Q: What chemical problem does this site on the DUF5659 domain-containing protein from Candidatus Woesebacteria pose?

A: It mixes aromatic and aliphatic side chains with lysines, an aspartate and hydroxyl groups. A binder must cover the greasy parts while supplying partners for the polar groups it shields from water.

Q: The target is: MEKQTELFKTSDIKSSAYLLTEGISIVKIIKSDPQKVHFCFPNTPEVKNLLQRYWTNRASANPRLLFDNFDYLKGLIHRDYEI

The starting minibinder, of 94 residues, is: SLLDEKSLNEIKEIFNKDEEKGKEAIRILKEAIKEAEEKGNVVPVVNFLLDIVNSPDEKIGDKAEEILKKLSDINSKVGEKEFKEFLLKIKKLL

The predicted pose of the binder on its target:
């Protein structure tokens, strides 16, 4: 549907942490399945270009920020199950 | 290790699981591989898979992400030249 073309939806936490590290904000988080979370980002050429670099092993990121963002996303997943 | 028969069969299965969508996806992938060869890089194939990751069918999107992870791991270990050779093997299977 048209909502899917406005957002880029992914279940991959590591590439999501990379997007956060590059300054892209999460638009929302979808938890339609308790064991599967989707992270939603703007569906823009910038996001696609960053992911292209990530998946072709051409991305570069501050390692402290990358690990912090990964831990942040893990915390979001677990927090929802514990509330 | 990432060029094993299991990984190749998984890629083949994603394109053949839904007969109509599989035929269309194979056609688009062949065009992406052709563009990658002309440009001398693998970006068009990655872009194709990223479009599939955002599929309304979550099972197909998840499988596309799994393929991206495998292709990225191959590229990180063997470089872009060998990555292109891996893509040619996929093209041969199609």
């Amino acid at each position: 549907m048209e909502k899917q073309t406005e957002l880029f939806k992914t279940s991959d936490i590591k590439s999501s942490a990379y997007l956060l590290t590059e300054g892209i904000s999460i638009v929302k988080i979808i938890k339609s399945d308790p064991q599967k979370v989707h992270f939603c980002f703007p569906n823009t050429p910038e996001v696609k270009n960053l992911l292209q670099r990530y998946w072709t092993n051409r991305a570069s990121a501050n390692p402290r920020l990358l690990f912090d963002n990964f831990d942040y996303l893990k915390g979001l997943i677990h927090r929802d199950y514990e509330i | 290790s990432l060029l094993d028969e299991k990984s190749l069969n998984e890629i083949k299965e994603i394109f053949n699981k839904d007969e109509e969508k599989g035929k269309e996806a194979i056609r688009i992938l062949k065009e992406a591989i052709k563009e990658a060869e002309e440009k001398g890089n693998v970006v068009p194939v990655v872009n194709f898979l990223l479009d599939i990751v955002n599929s309304p069918d979550e099972k197909i999107g998840d499988k596309a992400e799994e393929i991206l992870k495998k292709l990225s791991d191959i590229n990180s270990k063997v470089g872009e030249k060998e990555f292109k050779e891996f893509l040619l093997k996929i093209k041969k299977l199609l």

How do they meet?

A: Binder helix 3 lies against the target's Phe8, Lys48, Leu51, Gln52 and Thr56. Helix 4 reaches target Lys9 through Asp12, Lys36, His38, Trp55 and Asn57. All structures and binding effects here are computed predictions, not measurements. Each design is compared with its parent, the best so far.

Q: Would N47S+P56L+K69Y+S72V bind more weakly than the parent, or more strongly?

A: More weakly, the prediction says. Binder Tyr69 hydrogen-bonds to target Asp12 but lacks the lysine's salt bridge, and Val72 gives up hydrogen bonding to target Asn57. Those losses may outweigh the new contacts of binder Ser47 and Leu56 with target lysines.

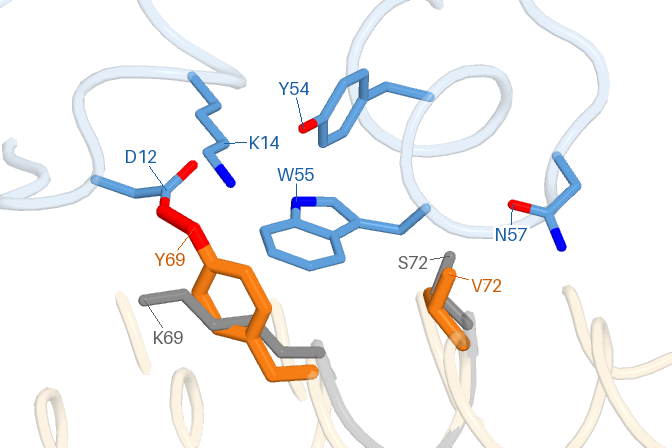
K69Y and S72V near target Asp12, Trp55 and Asn57, with old side chains gray, new ones orange and target residues blue. Dashes in these pictures mark polar contacts in a single prediction; the description keeps to bonds found in a majority of the models.

Q: How does predicted affinity change with V42F+E58Q+E65D+L68V?

A: It falls steeply, and no reliable binding arrangement emerges. Binder position 58 loses the charge that pairs with target Lys9, while shorter side chains at 65 and 68 may fall short of target Thr10, Ser11 and Trp55.

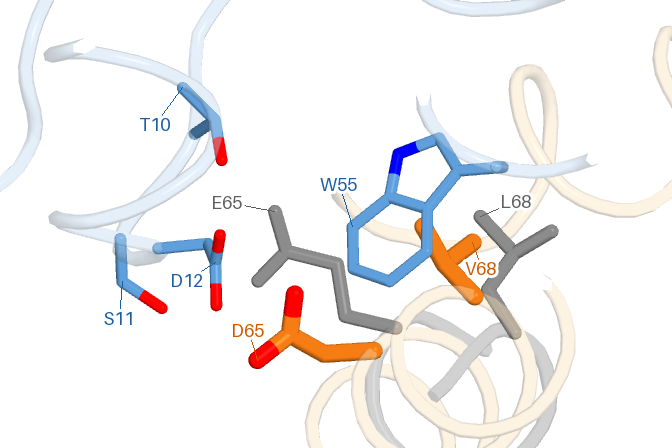
E65D and L68V, overlaid on the parent's pose, near target Thr10, Ser11 and Trp55.

Q: After V43Y+N54Q, does the binder hold the target more or less avidly?

A: Less avidly, in the model. Binder Asn54 hydrogen-bonds to the target backbone at Gln4, Leu7 and Lys9; the longer glutamine keeps only the Lys9 link, suggesting that reach matters. Binder position 43 also shifts from target Gln52 to Thr56 and Arg58.

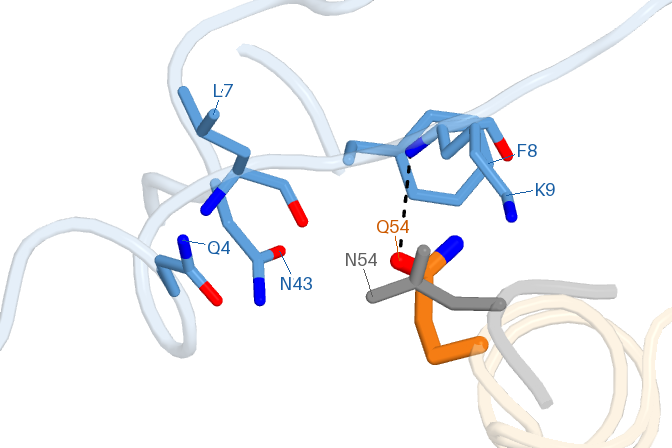
N54Q beside target Gln4, Leu7, Phe8 and Lys9.

Q: What does E35K+E58D do to binding?

A: It strengthens predicted binding, so this becomes the parent. Binder Asp58 keeps the salt bridge to target Lys9 but no longer rests against His38. A shorter side chain may have less freedom to lose on pairing, though binder Lys35, away from the interface, could also contribute.

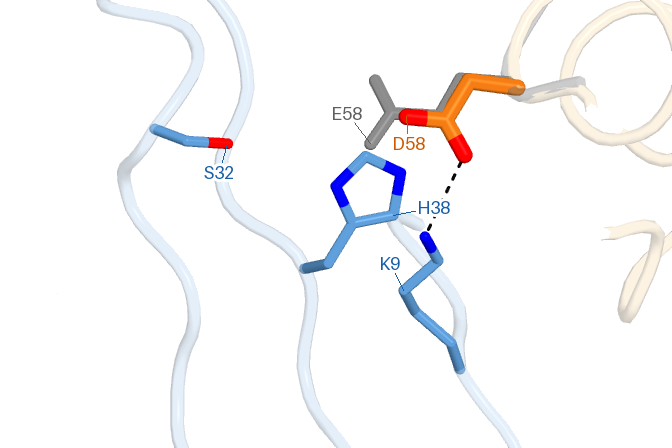
E58D near target Lys9, Ser32 and His38.

Q: Would V42S+K59E+S72A+I74K make a weaker binder or a stronger one?

A: Stronger, as modelled, and these substitutions carry forward. Binder Ala72 sheds the serine's hydroxyl bond but keeps its packing on target Trp55 and its backbone hydrogen bond to Asn57, which binder Asn75 now also engages. Binder Leu50 gains target Lys48, while Asn47 loses its bond to target Gln52. The other substituted positions hardly meet the target, so credit is uncertain.

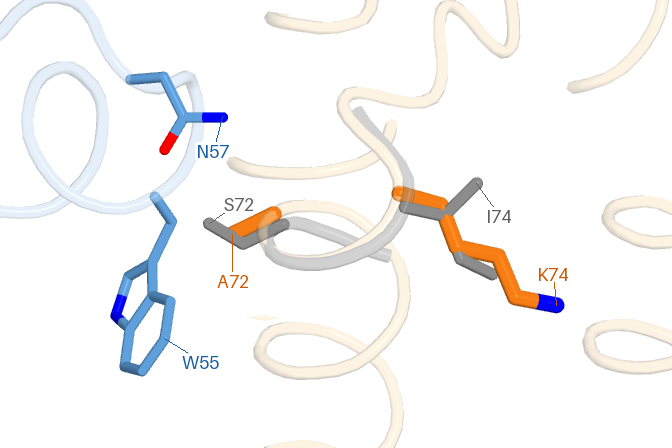
S72A and I74K, with target Trp55 and Asn57.

Q: Describe the change in predicted affinity from D51E+A72S.

A: It drops sharply. Binder Glu51 still pairs with target Lys48, and Ser72 keeps alanine's contacts. However, binder Asn47 and Leu50 lose Lys48, and Asn75 loses target Asn57. The longer acid may reposition the lysine, but the contacts only partly explain so large a drop.

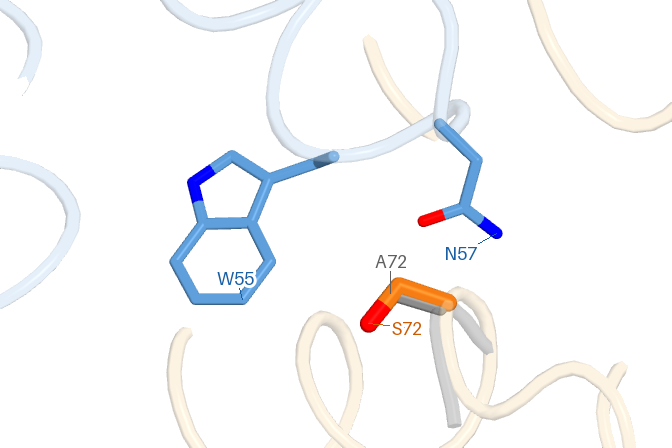
A72S beside target Trp55 and Asn57.

Q: With L50A+N75L, is binding more or less avid?

A: Much less avid, by prediction. Binder Leu50 nestles against target Lys48, Leu51 and Gln52, whereas alanine merely grazes Phe8 and probably leaves a hollow. Binder Leu75 touches target Thr56 but cannot replace the amide's hydrogen bond to Asn57.

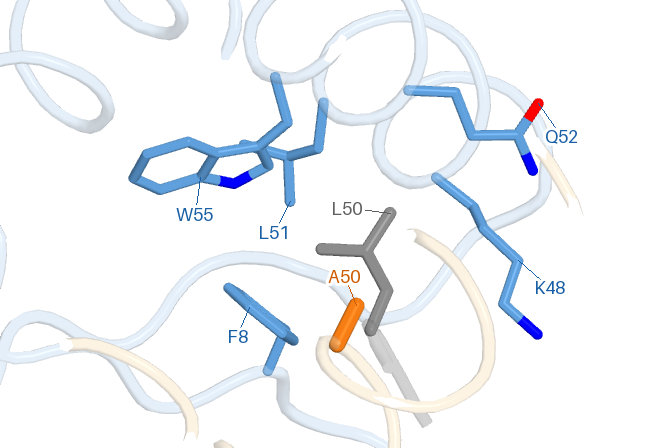
L50A among target Phe8, Lys48, Leu51, Gln52 and Trp55.

Q: What does D62K+L68H+A72L+N75D do?

A: It greatly weakens predicted binding, leaving no trustworthy model of the complex. Binder position 62 now offers a positive charge to its former partner, target Lys36. A polar histidine at 68 and a bulky leucine at 72 may also fit poorly against target Trp55.

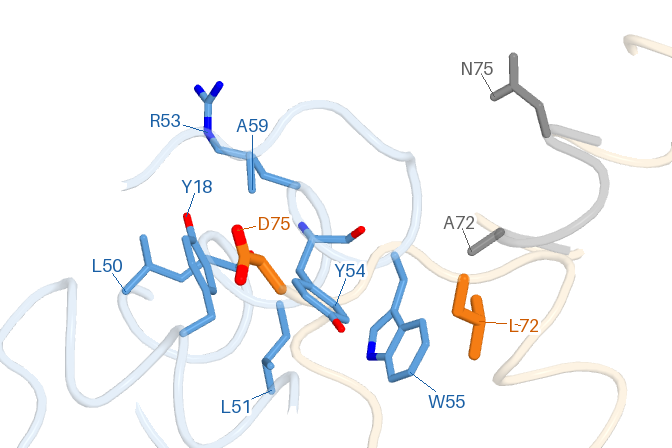
A72L and N75D, overlaid on the parent's pose, near target Tyr54 and Trp55.

Q: Would V53I+A72G bind more weakly or more strongly?

A: More weakly, the model suggests. Without its methyl group, binder position 72 only brushes target Trp55 and Asn57, and glycine tends to loosen helices. Binder Ile53 stays on target Phe8, but neighboring Asn54 loses its bond to the target's Leu7 backbone.

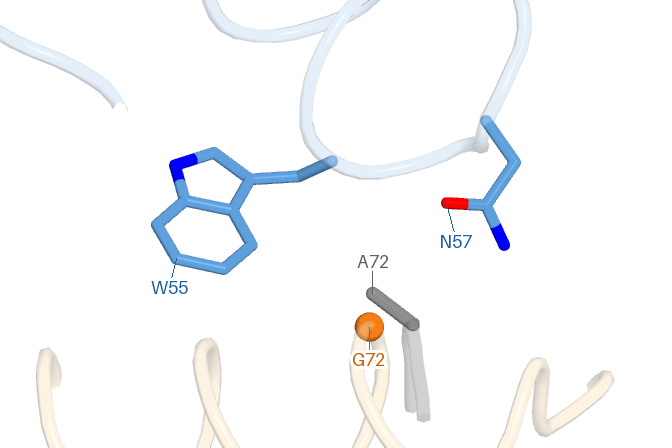
A72G beside target Trp55 and Asn57.

Q: How does predicted affinity respond to L68M+A72F?

A: It falls a long way. Both new side chains touch target Trp55, but the hydrogen bonds from binder positions 72 and 75 to target Asn57 disappear. The phenyl ring plausibly props this end of the helix away.

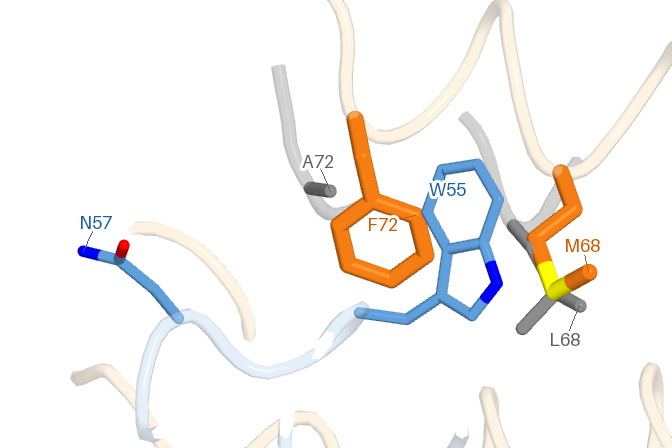
A72F and L68M with target Trp55 and Asn57.

Q: After V46I+N47D+D58E+E65S, is the target bound more or less avidly?

A: Less avidly, as computed. Binder Ser65 appears too short for target Thr10 and Ser11, and Glu58 loses the Lys9 salt bridge. Binder Ile46 trades target Thr56 for Trp55 and Asp47 bonds to Gln52, while binder Leu50 slips off target Lys48 and Gln52.

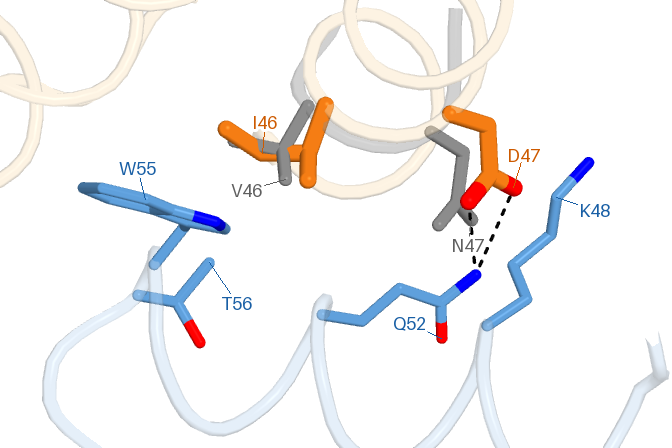
V46I and N47D near target Lys48, Gln52, Trp55 and Thr56.

Q: What does L50W+K69M do to binding?

A: It weakens predicted binding severely. Binder Trp50 spreads across target Phe8, Val47, Lys48, Leu51 and Trp55, yet binder Asp51 loses its salt bridge to Lys48, perhaps through crowding. Neutral Met69 forfeits both the charge pair with target Asp12 and the packing on Trp55.

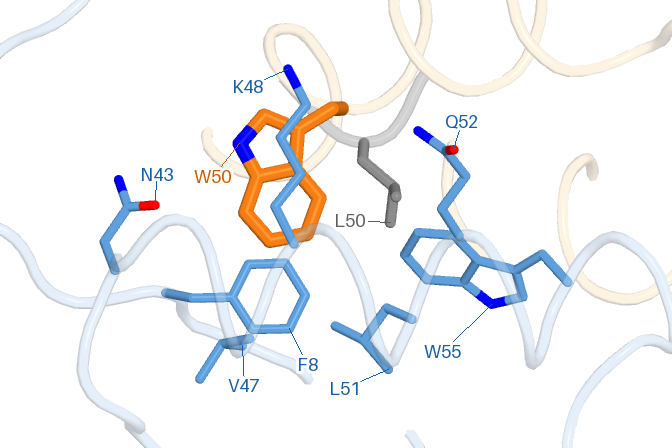
L50W among target Phe8, Val47, Lys48, Leu51 and Trp55.

Q: Would V45L+D57N bind more weakly than the parent, or more strongly?

A: More strongly, by prediction, making it the new parent. Neither binder position touches the target steadily, before or after, so contacts do not explain the gain. Leucine favors helices more than valine does and might steady helix 3.

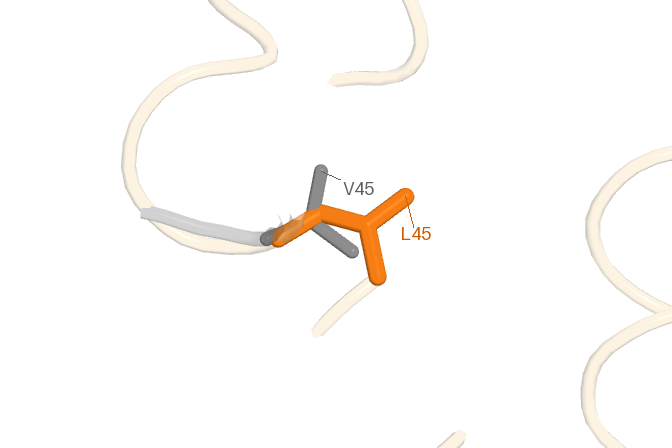
V45L, with no target residue close enough to be drawn.

Q: What change in predicted affinity follows D58E+A72S?

A: It falls. Binder Glu58 hydrogen-bonds to target His38 instead of pairing with Lys9. Glutamate does reach Lys9 in the starting design, so it seems a less dependable partner rather than an impossible one. Binder Ser72 adds a hydrogen bond to target Asn57, without rescuing the pair of substitutions.

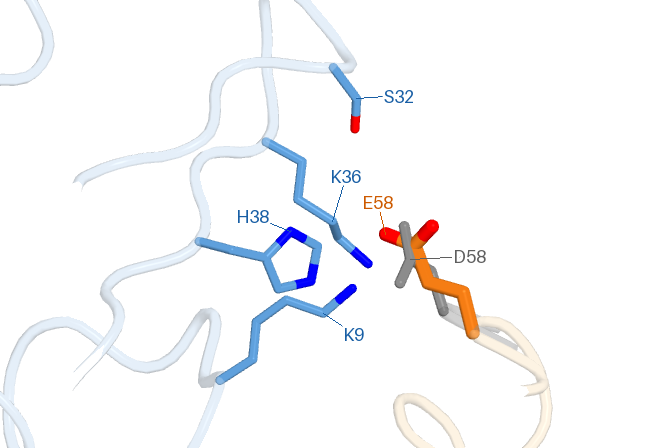
D58E near target Lys9, Lys36 and His38.

Q: With D58G+E65N+L68I+A72G, is binding more or less avid?

A: Far less avid, in the model. Binder positions 58 and 65 let go of the target, Gly72 loses target Trp55, and binder Asp62 loses its salt bridge to target Lys36. Although Ile68 still meets Trp55, helix 4 has shed much of its grip, and the glycines may destabilize it.

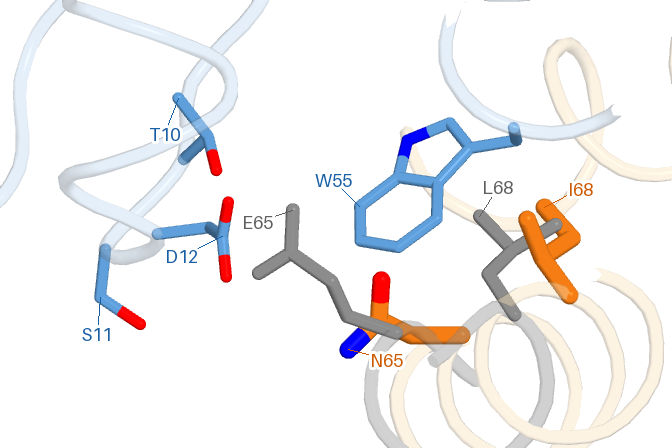
E65N and L68I near target Thr10, Ser11, Asp12 and Trp55.

Q: What does E13S+V43I+L68R+A72P do to binding?

A: It weakens predicted binding drastically, and no dependable complex forms. Arginine puts a charge where binder Leu68 covers target Trp55, and proline at 72 likely distorts helix 4. The milder substitutions, at binder position 13 away from the target and 43 beside target Gln52, cannot be judged separately.

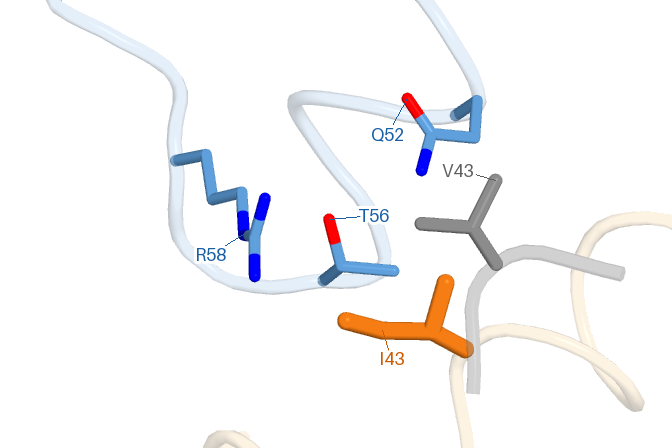
V43I near target Gln52, Thr56 and Arg58.

Q: Which design comes out best?

A: The one carrying E35K+V42S+V45L+D57N+E58D+K59E+S72A+I74K. It is predicted to bind far better than the start, with a confidently modelled interface.

Its sequence is: SLLDEKSLNEIKEIFNKDEEKGKEAIRILKEAIKKAEEKGNSVPLVNFLLDIVNSPNDEIGDKAEEILKKLADKNSKVGEKEFKEFLLKIKKLL

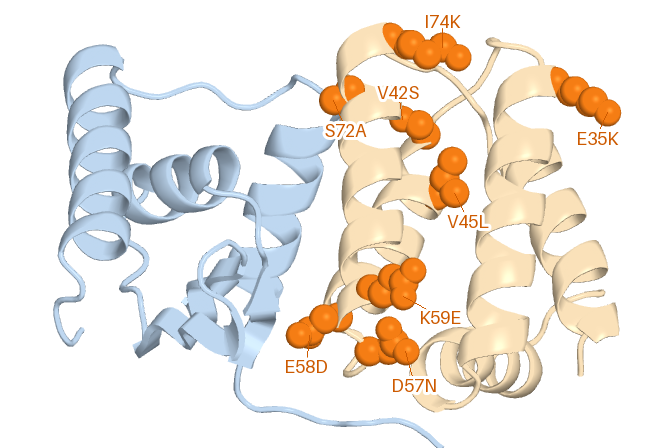
The whole final complex, with the target pale blue, the binder pale orange and side chains that differ from the start as orange spheres.

Q: What does this target want from a binder?

A: The predictions favor moderately sized nonpolar side chains on its greasy surfaces. Binder Leu50 sits against target Lys48, Leu51 and Gln52, flanked by Val43 and Val46 on target Gln52 and Val53 on Phe8. Target Trp55 is covered by binder Leu68, the stem of Lys69 and a small Ala72, whose backbone reaches target Asn57.

Around that, they favor polar groups of matching charge and length. Binder Asp51, Asp58 and Asp62 pair with target Lys48, Lys9 and Lys36, respectively, and binder Lys69 with target Asp12. Binder Asn54 bonds to the target's strand backbone, Glu65 to target Thr10 and Ser11, and Asn75 to target Asn57.

They disfavor shrinking or enlarging binder Leu50, placing bulk, glycine or proline at 72, putting polar groups at 68, shortening Glu65 and removing the paired charges. Since every design combines substitutions, these preferences are inferred from patterns rather than isolated effects.